# Reading a nanobody interface on the anthranilate 1,2-dioxygenase small subunit

The target is the small subunit of bacterial anthranilate 1,2-dioxygenase, an enzyme that converts anthranilate to catechol. The binder is a nanobody, a single antibody domain that meets its target mainly through three loops, CDR1 to CDR3. Structures and outcomes alike are computed by a model, not measured, so whether any design really binds is unknown. Residues are numbered sequentially along each chain as shown.

Target: MMGLPTLEQMQLQHAAAQVNALHAELIDDDRLEEWPDLFEENCRYSVISAENHNRSLNLAAVFCDSRGMLVDRIVSLRRANIFPAHSYRHILGPTRVKSTSGQIVTTQTNYVVLMTRNDGQTSIYNSGKYVDEIDVSGAAPRFLSKTAIFDTHLIDTMMVRPI

Starting design: QVQLVESGGGLVQAGGSLRLSCAASESTFSLISIGWFRQAPGPEREFVATIISVNGKTYYRNSVKGRFTISRDNAKNTVYLQMNNMKPEDTAVYYCAAEGAENAAHLFVYNYWGQGTQVTVSS

The two are predicted to dock like this:
């Protein structure tokens, strides 16, 4: 049985939930140039399928090990993007604090990303959970690592946004 | 649709070198990035190195920095992985992989994959 949280524990949970909410907001609002600022300079960003990894599928782990790599991939997307814009909407579950070690908070958050096409049809783009390490030592919380573990291995061919 | 074909794998002694090649069926500038993953016995394909199409910048897994170099020849639509000072833990199937700019799943997902080439480092 969990006891009642301290004020500090409540503040840490709120800070972690806020950076995840901002992650979703920046991506959904197409503010991708601001999105890498949510990460530490020496960060890790991974997207991993929960599906059997021994099979060759069109889905693969995405791995960035610095904020600079995130920035460069955003720049590449902007230069190469020839698809019509779609609307995206992240729906996040509660951010659960799993542990703390100093100023690093480990969290888990469920997610669903909806995509709406130009014809008005809304479908599920992706779903899964984030397992994050969040550095709360600075003026704003920042991801030291974010791992999106997705359940969905079928991706619509018109989607071009980060998870 | 982009096709990727790897070559250059094989057996090498520890401390030795190999160079892998990945020929792409289209210009590498039509991709967001192209690079290399590897899979040893076990559950996951492991990122090794990538080159970003728009600016040519390279990124490496920490365990291979200083030993491996990724490069490209745009005239040949080919990406290379020069592997020096190889260690037994580098033994794996190496896959060329790319993020396509024209597929919806291409950003932050490597959606084009080669067939793989075996690299074995003997002690």
């Amino acid at each position: 049985m969990m006891g009642l949280p301290t004020l500090e524990q409540m503040q840490l949970q709120h800070a972690a939930a806020q950076v995840n909410a901002l992650h979703a907001e920046l991506i959904d609002d197409d503010r991708l140039e601001e999105w890498p600022d949510l990460f530490e300079e020496n960060c890790r960003y991974s997207v991993i399928s929960a599906e059997n990894h021994n099979r060759s599928l069109n889905l693969a782990a995405v791995f960035c090990d610095s904020r600079g790599m995130l920035v460069d991939r955003i720049v590449s997307l902007r230069r190469a993007n020839i698809f019509p814009a779609h609307s995206y909407r992240h729906i996040l579950g509660p951010t659960r604090v799993k542990s703390t070690s100093g100023q690093i908070v480990t969290t888990q958050t469920n997610y669903v990303v909806l995509m709406t096409r130009n014809d008005g049809q809304t479908s599920i783009y992706n779903s899964g959970k984030y397992v994050d390490e969040i550095d709360v030592s600075g003026a704003a919380p920042r991801f030291l690592s974010k791992t999106a573990i997705f359940d969905t291995h079928l991706i619509d061919t018109m989607m071009v946004r980060p998870i | 649709q982009v096709q990727l074909v790897e070559s250059g794998g094989g057996l090498v002694q520890a401390g030795g070198s190999l160079r892998l090649s990945c020929a792409a069926s289209e210009s590498t500038f039509s991709l967001i990035s192209i690079g290399w993953f590897r899979q040893a016995p076990g559950p996951e394909r492991e990122f090794v190195a990538t080159i970003i199409s728009v600016n040519g910048k390279t990124y490496y897994r920490n365990s291979v920095k200083g030993r491996f170099t990724i490069s490209r020849d745009n005239a040949k639509n080919t990406v290379y992985l020069q592997m020096n000072n190889m260690k037994p833990e580098d033994t794996a199937v190496y896959y060329c992989a790319a993020e396509g700019a024209e597929n919806a799943a291409h950003l932050f997902v490597y959606n084009y994959w080669g067939q793989g080439t075996q690299v074995t480092v003997s002690s």

In the starting pose, the nanobody sits on a target surface built around a helix running from G68 to R79. CDR2 lies along that helix. Its Y59 side chain hydrogen-bonds to D72 and to the backbone of G68 and M69, K57 forms a salt bridge with D72, N55 hydrogen-bonds to D72, and V54 packs against V75, S76 and R79. From CDR1, I32 rests on S76. CDR3 supplies a salt bridge from E99 to R73, a backbone pairing between A105 and target M159, and a large nonpolar contribution from F108, which nestles among W35, Y45, V62, C64, R73, I74 and P162.

Each variant below is compared with the reference, the best design so far. The starting design is the first reference.

## 1. V54N/F108Y/N111Q

V54 packs on target V75, S76 and R79, and F108 fills the pocket around W35 and P162. N111 has no steady target contact. What happens when V54 becomes polar, F108 gains a hydroxyl and N111 grows by one carbon?

Result: The variant is less likely to bind, by the model, and the reference stays. None of the three new side chains is placed with confidence. Adding polarity at two nonpolar contacts may be part of the cause, but the replacements come together and cannot be separated.

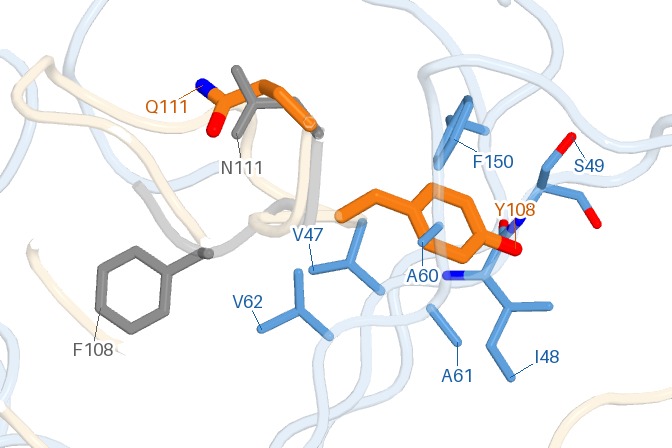
Close-up of F108Y/N111Q laid onto the reference's pose, with old side chains gray, new ones orange and target residues blue, among them A61, V62 and F150. Only one of the repeated predictions is pictured each time, with dashes for its possible hydrogen bonds; the text goes by what most predictions agree on, which may be fewer bonds.

## 2. I32W

I32, in CDR1, packs on target S76. Would a much larger aromatic side chain make more of this spot?

Result: The variant underperforms the reference in silico, so I32 is kept. The model gives no reliable position for W32. One possible reason is size: the bulky ring may not be accommodated in this particular arrangement of loops.

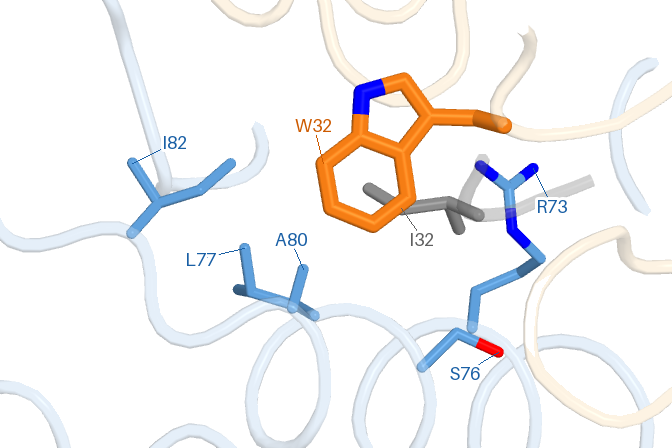
Close-up of I32W, with target residues R73, S76, L77, A80 and I82 drawn.

## 3. F108D

F108 is the most richly connected side chain of CDR3, touching seven target residues, most of them nonpolar. How does the interface fare if that ring is exchanged for a small, negatively charged group?

Result: Predicted binding is weaker, and F108 remains in the reference. D108 has no dependable modelled contacts. As the only replacement here, it points to the position itself. A charged group is probably a poor substitute for an aromatic ring among residues such as V62, I74 and P162, even with R73 nearby.

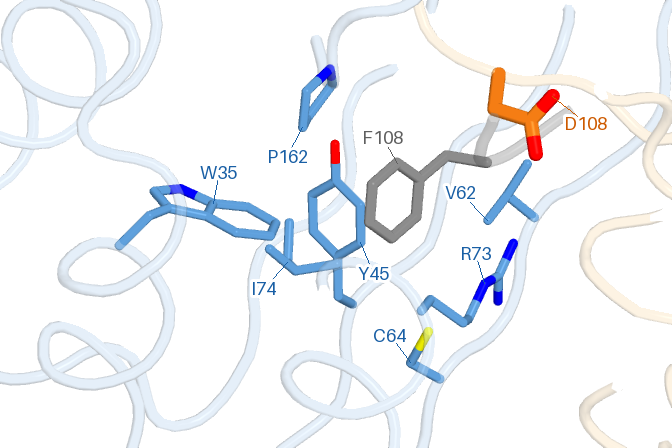
Close-up of F108D laid onto the reference's pose, with target residues including W35, V62, R73, I74 and P162 drawn.

## 4. I32N/I52H/F108Y

Three nonpolar contacts change at once. I32 packs on S76, I52 in CDR2 packs on D72 and R73, and F108 occupies its CDR3 pocket. Can more polar side chains serve at all three?

Result: The replacements are expected to hurt, and the reference is unchanged. No new contact can be read with confidence at any of the three positions. Loss of nonpolar packing is a reasonable suspicion, though the variant does not show which position matters most.

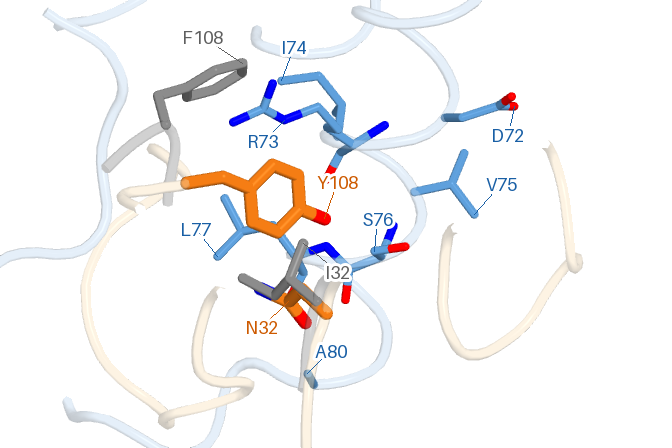
Close-up of F108Y/I32N laid onto the reference's pose, with target residues including D72, R73, I74, S76 and L77 drawn.

## 5. E102Y/L107F/F108L

E102 makes only light contact with target I82 and F83. L107 packs on L77 and P162, next to F108 in its pocket. This variant puts an aromatic ring at 107 and a branched aliphatic side chain at 108, with a tyrosine at 102. Is aromatic character near the pocket enough, or does its position count?

Result: Predicted affinity decreases, and the reference carries on as before. The new side chains have no firm modelled placement. The ring at 107 may not stand in for the one at 108, but E102Y is also present and could contribute.

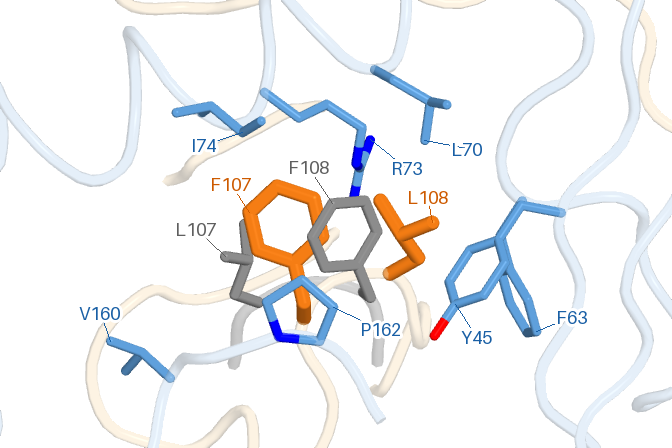
Close-up of F108L/L107F, with target residues including Y45, F63, R73, I74 and P162 drawn.

## 6. Y59G

The Y59 side chain hydrogen-bonds to D72 and to the backbone of G68 and M69, while its ring packs on the same three residues. What is left if the side chain is removed entirely?

Result: By the model, the variant is less likely to bind, and Y59 is retained. Glycine's placement is uncertain, but it has no side chain with which to replace either the hydrogen bonds or the packing, which probably accounts for the drop.

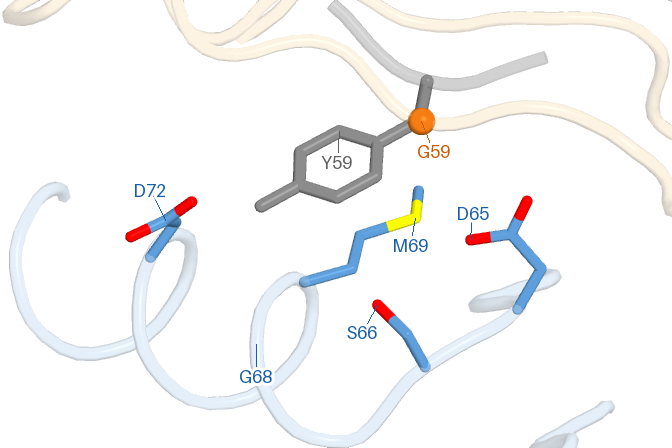
Close-up of Y59G, with target residues D65, S66, G68, M69 and D72 drawn.

## 7. F108I

F108 is tested alone again, this time with a side chain that stays nonpolar but loses the ring. Is greasiness sufficient in the pocket lined by W35, Y45, V62, C64, R73, I74 and P162?

Result: The variant underperforms in silico, so the phenylalanine stays. I108 cannot be assigned trustworthy contacts. Since isoleucine keeps the nonpolar character, the smaller, non-aromatic shape is the likelier problem.

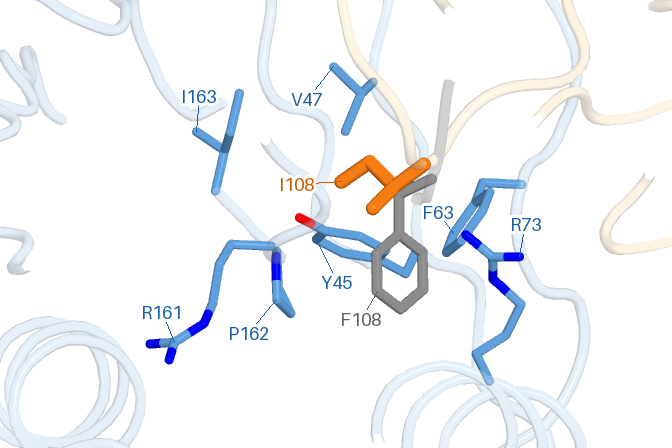
Close-up of F108I, with target residues including Y45, V47, F63, R73 and P162 drawn.

## 8. S53A/A104P/F108Y

S53 brushes target S76, and A104 lies lightly against F83, T157, M158, M159 and V160. F108 holds its usual pocket. What do a lost hydroxyl at 53, a rigid proline at 104 and an added hydroxyl at 108 do together?

Result: Predicted binding is weaker, and none of the replacements is carried forward. The model is unsure where all three new residues sit. Proline restricts the backbone and could disturb CDR3, but the variant does not isolate that effect from the other two.

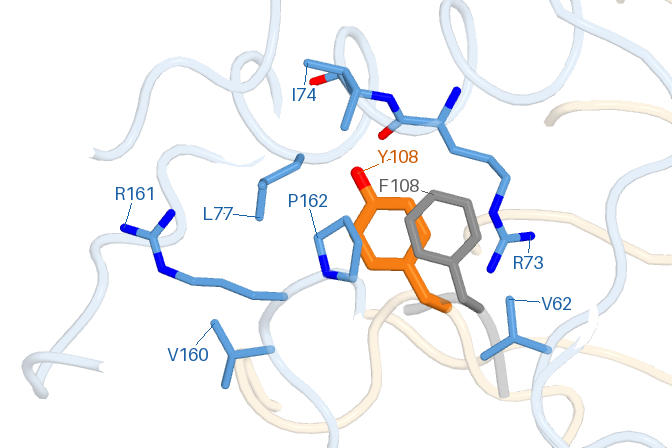
Close-up of F108Y, with target residues including V62, R73, I74, L77 and P162 drawn.

## 9. I32V/Y59I/E99L

I32 packs on S76, Y59 hydrogen-bonds and packs around G68, M69 and D72, and E99 forms a salt bridge with target R73. Could a wholly aliphatic trio hold the same ground?

Result: The trio is expected to hurt, leaving the reference in place. Its contacts are too uncertain to interpret. Leucine cannot form the salt bridge to R73, and isoleucine cannot make tyrosine's hydrogen bonds; either loss could contribute.

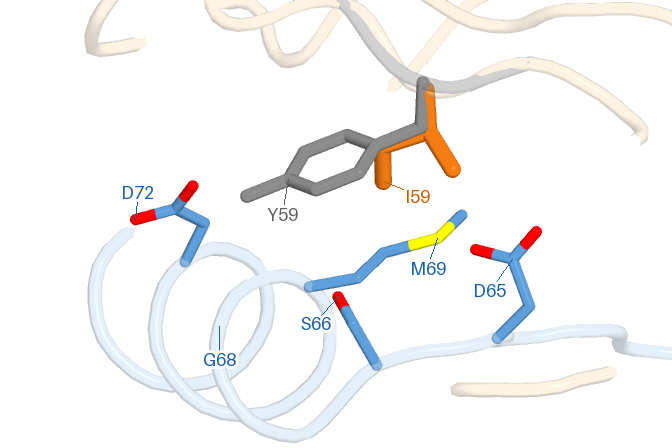
Close-up of Y59I laid onto the reference's pose, with target residues D65, S66, G68, M69 and D72 drawn.

## 10. I52W/F108V/V109M

I52 packs on D72 and R73, F108 fills its pocket, and V109 packs on V62. Here the side chain at 52 becomes large and aromatic, the one at 108 shrinks, and the one at 109 lengthens. Does moving the bulk around preserve the fit?

Result: Predicted affinity decreases, and the reference is kept. The modelled pose gives no firm contacts for the new side chains. Valine probably fills less of the pocket than phenylalanine, but the other two replacements may matter as well.

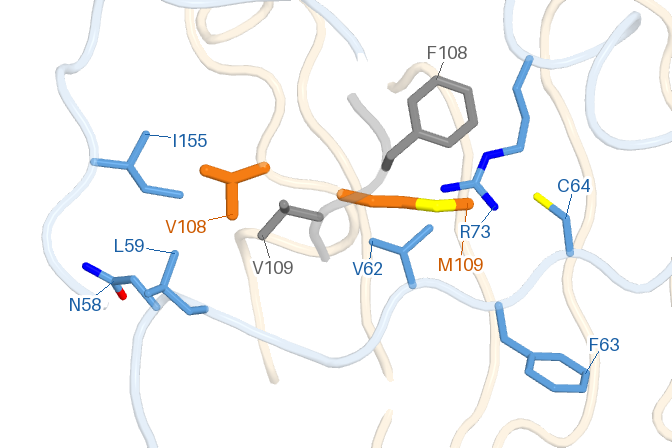
Close-up of F108V/V109M laid onto the reference's pose, with target residues including V62, F63, C64, R73 and I155 drawn.

## 11. A101K

A101 is a small CDR3 residue that grazes target A80 and F83. Can a long, positively charged side chain find something useful to do here?

Result: The reference outperforms this variant in silico, so A101 stays. Where K101 points is unclear in the model. Its neighbors at this spot are nonpolar, so a likely difficulty is placing a charge beside them without a partner.

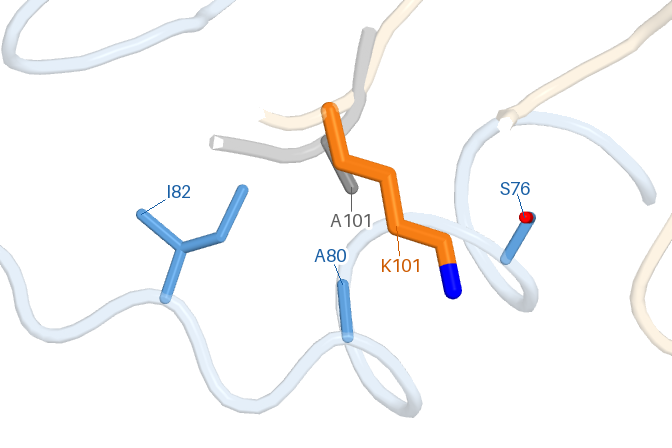
Close-up of A101K, with target residues S76, A80 and I82 drawn.

## 12. E99D

E99 forms a salt bridge with target R73. Aspartate carries the same negative charge on a side chain one carbon shorter. Is charge alone enough?

Result: The variant is less likely to bind, by the model, and E99 is retained. No salt bridge from D99 can be confirmed, as its placement is not confident. With the charge unchanged, shorter reach is the probable reason.

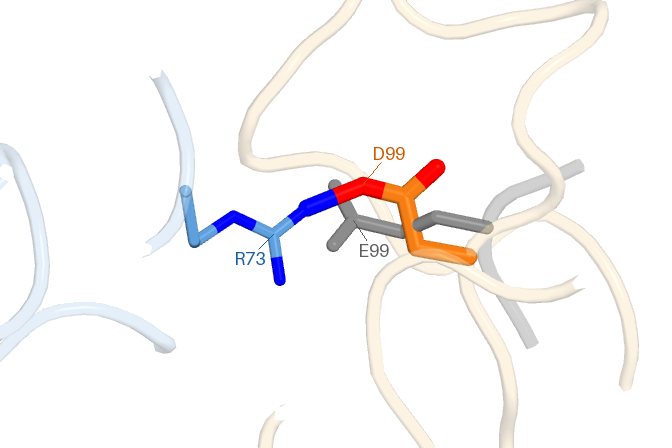
Close-up of E99D, with target residue R73 drawn.

## 13. Y59I

This replacement appeared earlier in company; now it stands alone. Y59 offers both a ring and a hydroxyl to G68, M69 and D72. Can a nonpolar side chain hold this position?

Result: Predicted binding is weaker, and the tyrosine stays in the reference. I59 has no reliably modelled contacts. Isoleucine could still pack, but it cannot hydrogen-bond through its side chain, so that loss probably matters.

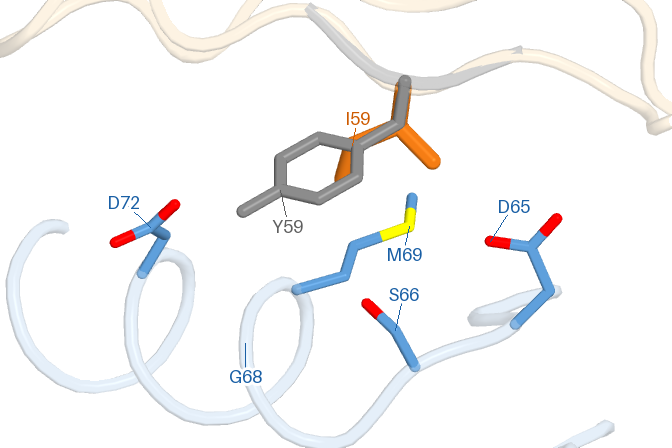
Close-up of Y59I alone, laid onto the reference's pose, with target residues D65, S66, G68, M69 and D72 drawn.

## 14. E102N

E102 sits at the margin of the interface, lightly touching target I82 and F83. What does removing its negative charge do?

Result: Predicted binding is essentially level with the reference, which is not replaced. N102 still makes slight contact with I82. With so little contact before or after, the side chain probably has little influence here.

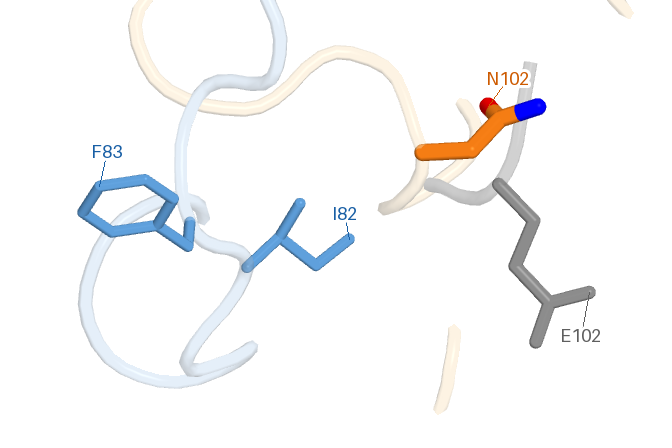
Close-up of E102N, with target residues I82 and F83 drawn.

## 15. N55I/A105P/H106F

N55 hydrogen-bonds to D72, A105 pairs backbone to backbone with M159, and H106 only skims V160. The variant gives up a polar side chain in CDR2, stiffens CDR3 with proline and places a phenylalanine beside it. Is the exchange worthwhile?

Result: The variant outperforms the reference in silico and becomes the new reference, carrying I55, P105 and F106 forward. I55 packs on D72 and R79. P105 packs on I155, and its backbone hydrogen-bonds to Y125. F106 reaches V47, Y125, N126, F150, I155 and I163. Elsewhere, A101 now packs on I82, and L107 pairs through its backbone with R161. The added nonpolar contact is a plausible reason, but the three replacements share the credit.

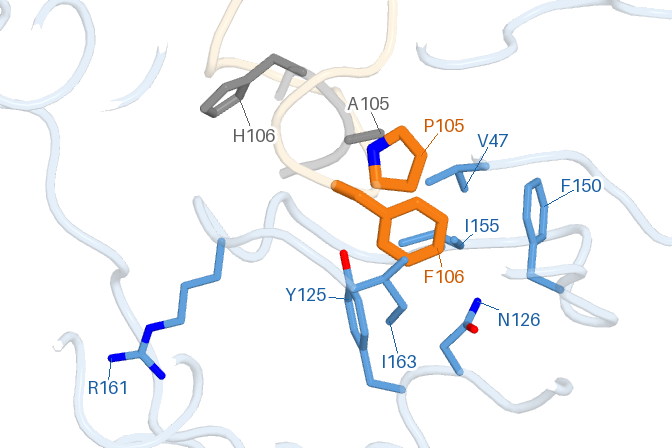
Close-up of H106F/A105P, with the old binder laid onto the new pose and target residues including V47, Y125, F150, I155 and I163 drawn.

## 16. I52V/S53G/A104Y

In the new reference, I52 packs on D72 and R73, S53 lightly touches S76, and A104 lightly touches M158. How does the design respond to a slightly smaller side chain at 52, none at 53 and a large aromatic one at 104?

Result: Predicted affinity decreases sharply, and the reference stays as it is. The model commits to no position for any of the three. Tyrosine's bulk may crowd a site that held only alanine, but the contacts do not settle which replacement is responsible.

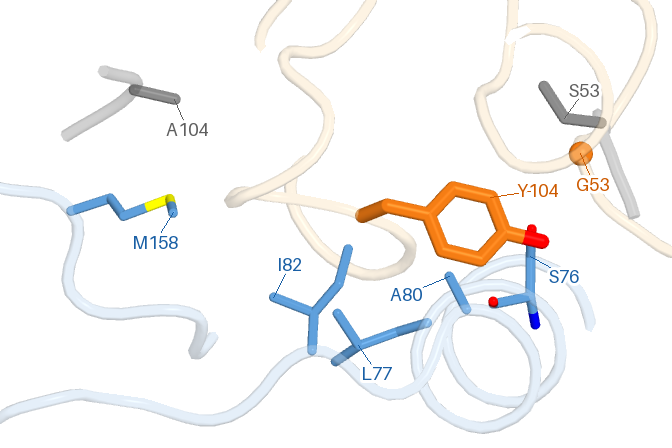
Close-up of A104Y/S53G laid onto the reference's pose, with target residues S76, L77, A80, I82 and M158 drawn.

## 17. I32W

The CDR1 replacement seen earlier is now made on a reference that contains I55, P105 and F106. In this setting I32 packs on target R73. Does the changed background alter the answer?

Result: Predicted binding is much stronger than the reference's, and W32 is carried forward. The tryptophan packs on R73 and S76, and the whole pose shifts. P105 now packs on R73 and V160, and its backbone hydrogen-bonds to R73 rather than Y125. Packing by E99 on R73 and by A101 on I82 is lost. The broad aromatic surface probably helps, in a setting that the earlier CDR2 and CDR3 replacements have altered.

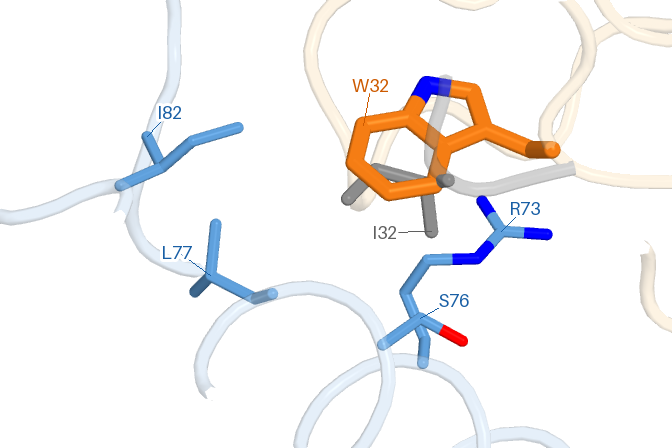
Close-up of I32W on the later reference, with target residues R73, S76, L77 and I82 drawn.

## The best design

The last variant is the best overall, with predicted binding far stronger than the starting design's. It carries I32W/N55I/A105P/H106F.

Final design: QVQLVESGGGLVQAGGSLRLSCAASESTFSLWSIGWFRQAPGPEREFVATIISVIGKTYYRNSVKGRFTISRDNAKNTVYLQMNNMKPEDTAVYYCAAEGAENAPFLFVYNYWGQGTQVTVSS

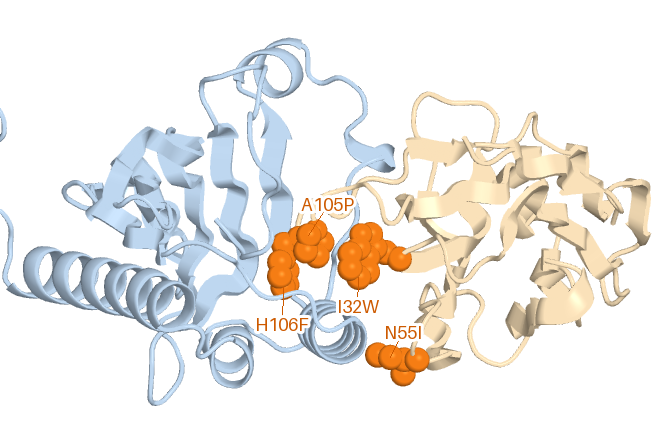
The whole final complex, with the target pale blue, the binder pale orange and the side chains that differ from the starting design shown as orange spheres.

## What this target wants from a binder

The predictions favor a binder that grips the G68 to R79 helix with specific polar contacts and covers the neighboring surface with aromatic side chains.

In CDR2, position 59 favors tyrosine: glycine and isoleucine each weaken the prediction when tested alone. In the final pose, its side chain still hydrogen-bonds to D72 and to the backbone of G68 and M69. K57 keeps its salt bridge with D72, though no variant tests it. Isoleucine at 52 is the safer choice, since variants with histidine, tryptophan or valine there all fare worse, always alongside other replacements.

In CDR3, position 99 favors glutamate to pair with R73, and the shorter aspartate is not an equal substitute. Position 108 favors phenylalanine. Aspartate and isoleucine fail to match it alone, while tyrosine, leucine and valine appear only in weaker combinations. In the final pose, F108 packs on Y45, C64, L70 and R73, while F106 lies among W35, R73, I74, L77, V160, R161 and P162. F106 arrives with I55 and P105, so their separate value is unknown.

In CDR1, tryptophan at 32 is favored only in the later background; the same replacement hurts the starting design. A replacement that fails once may therefore deserve another test after its surroundings change.

The predictions advise against a lysine at 101, and against losing the ring at 108 or the hydrogen-bonding side chain at 59. They also urge caution at 104, where proline and tyrosine both occur in weaker combinations. Position 102 appears more tolerant, at least of asparagine.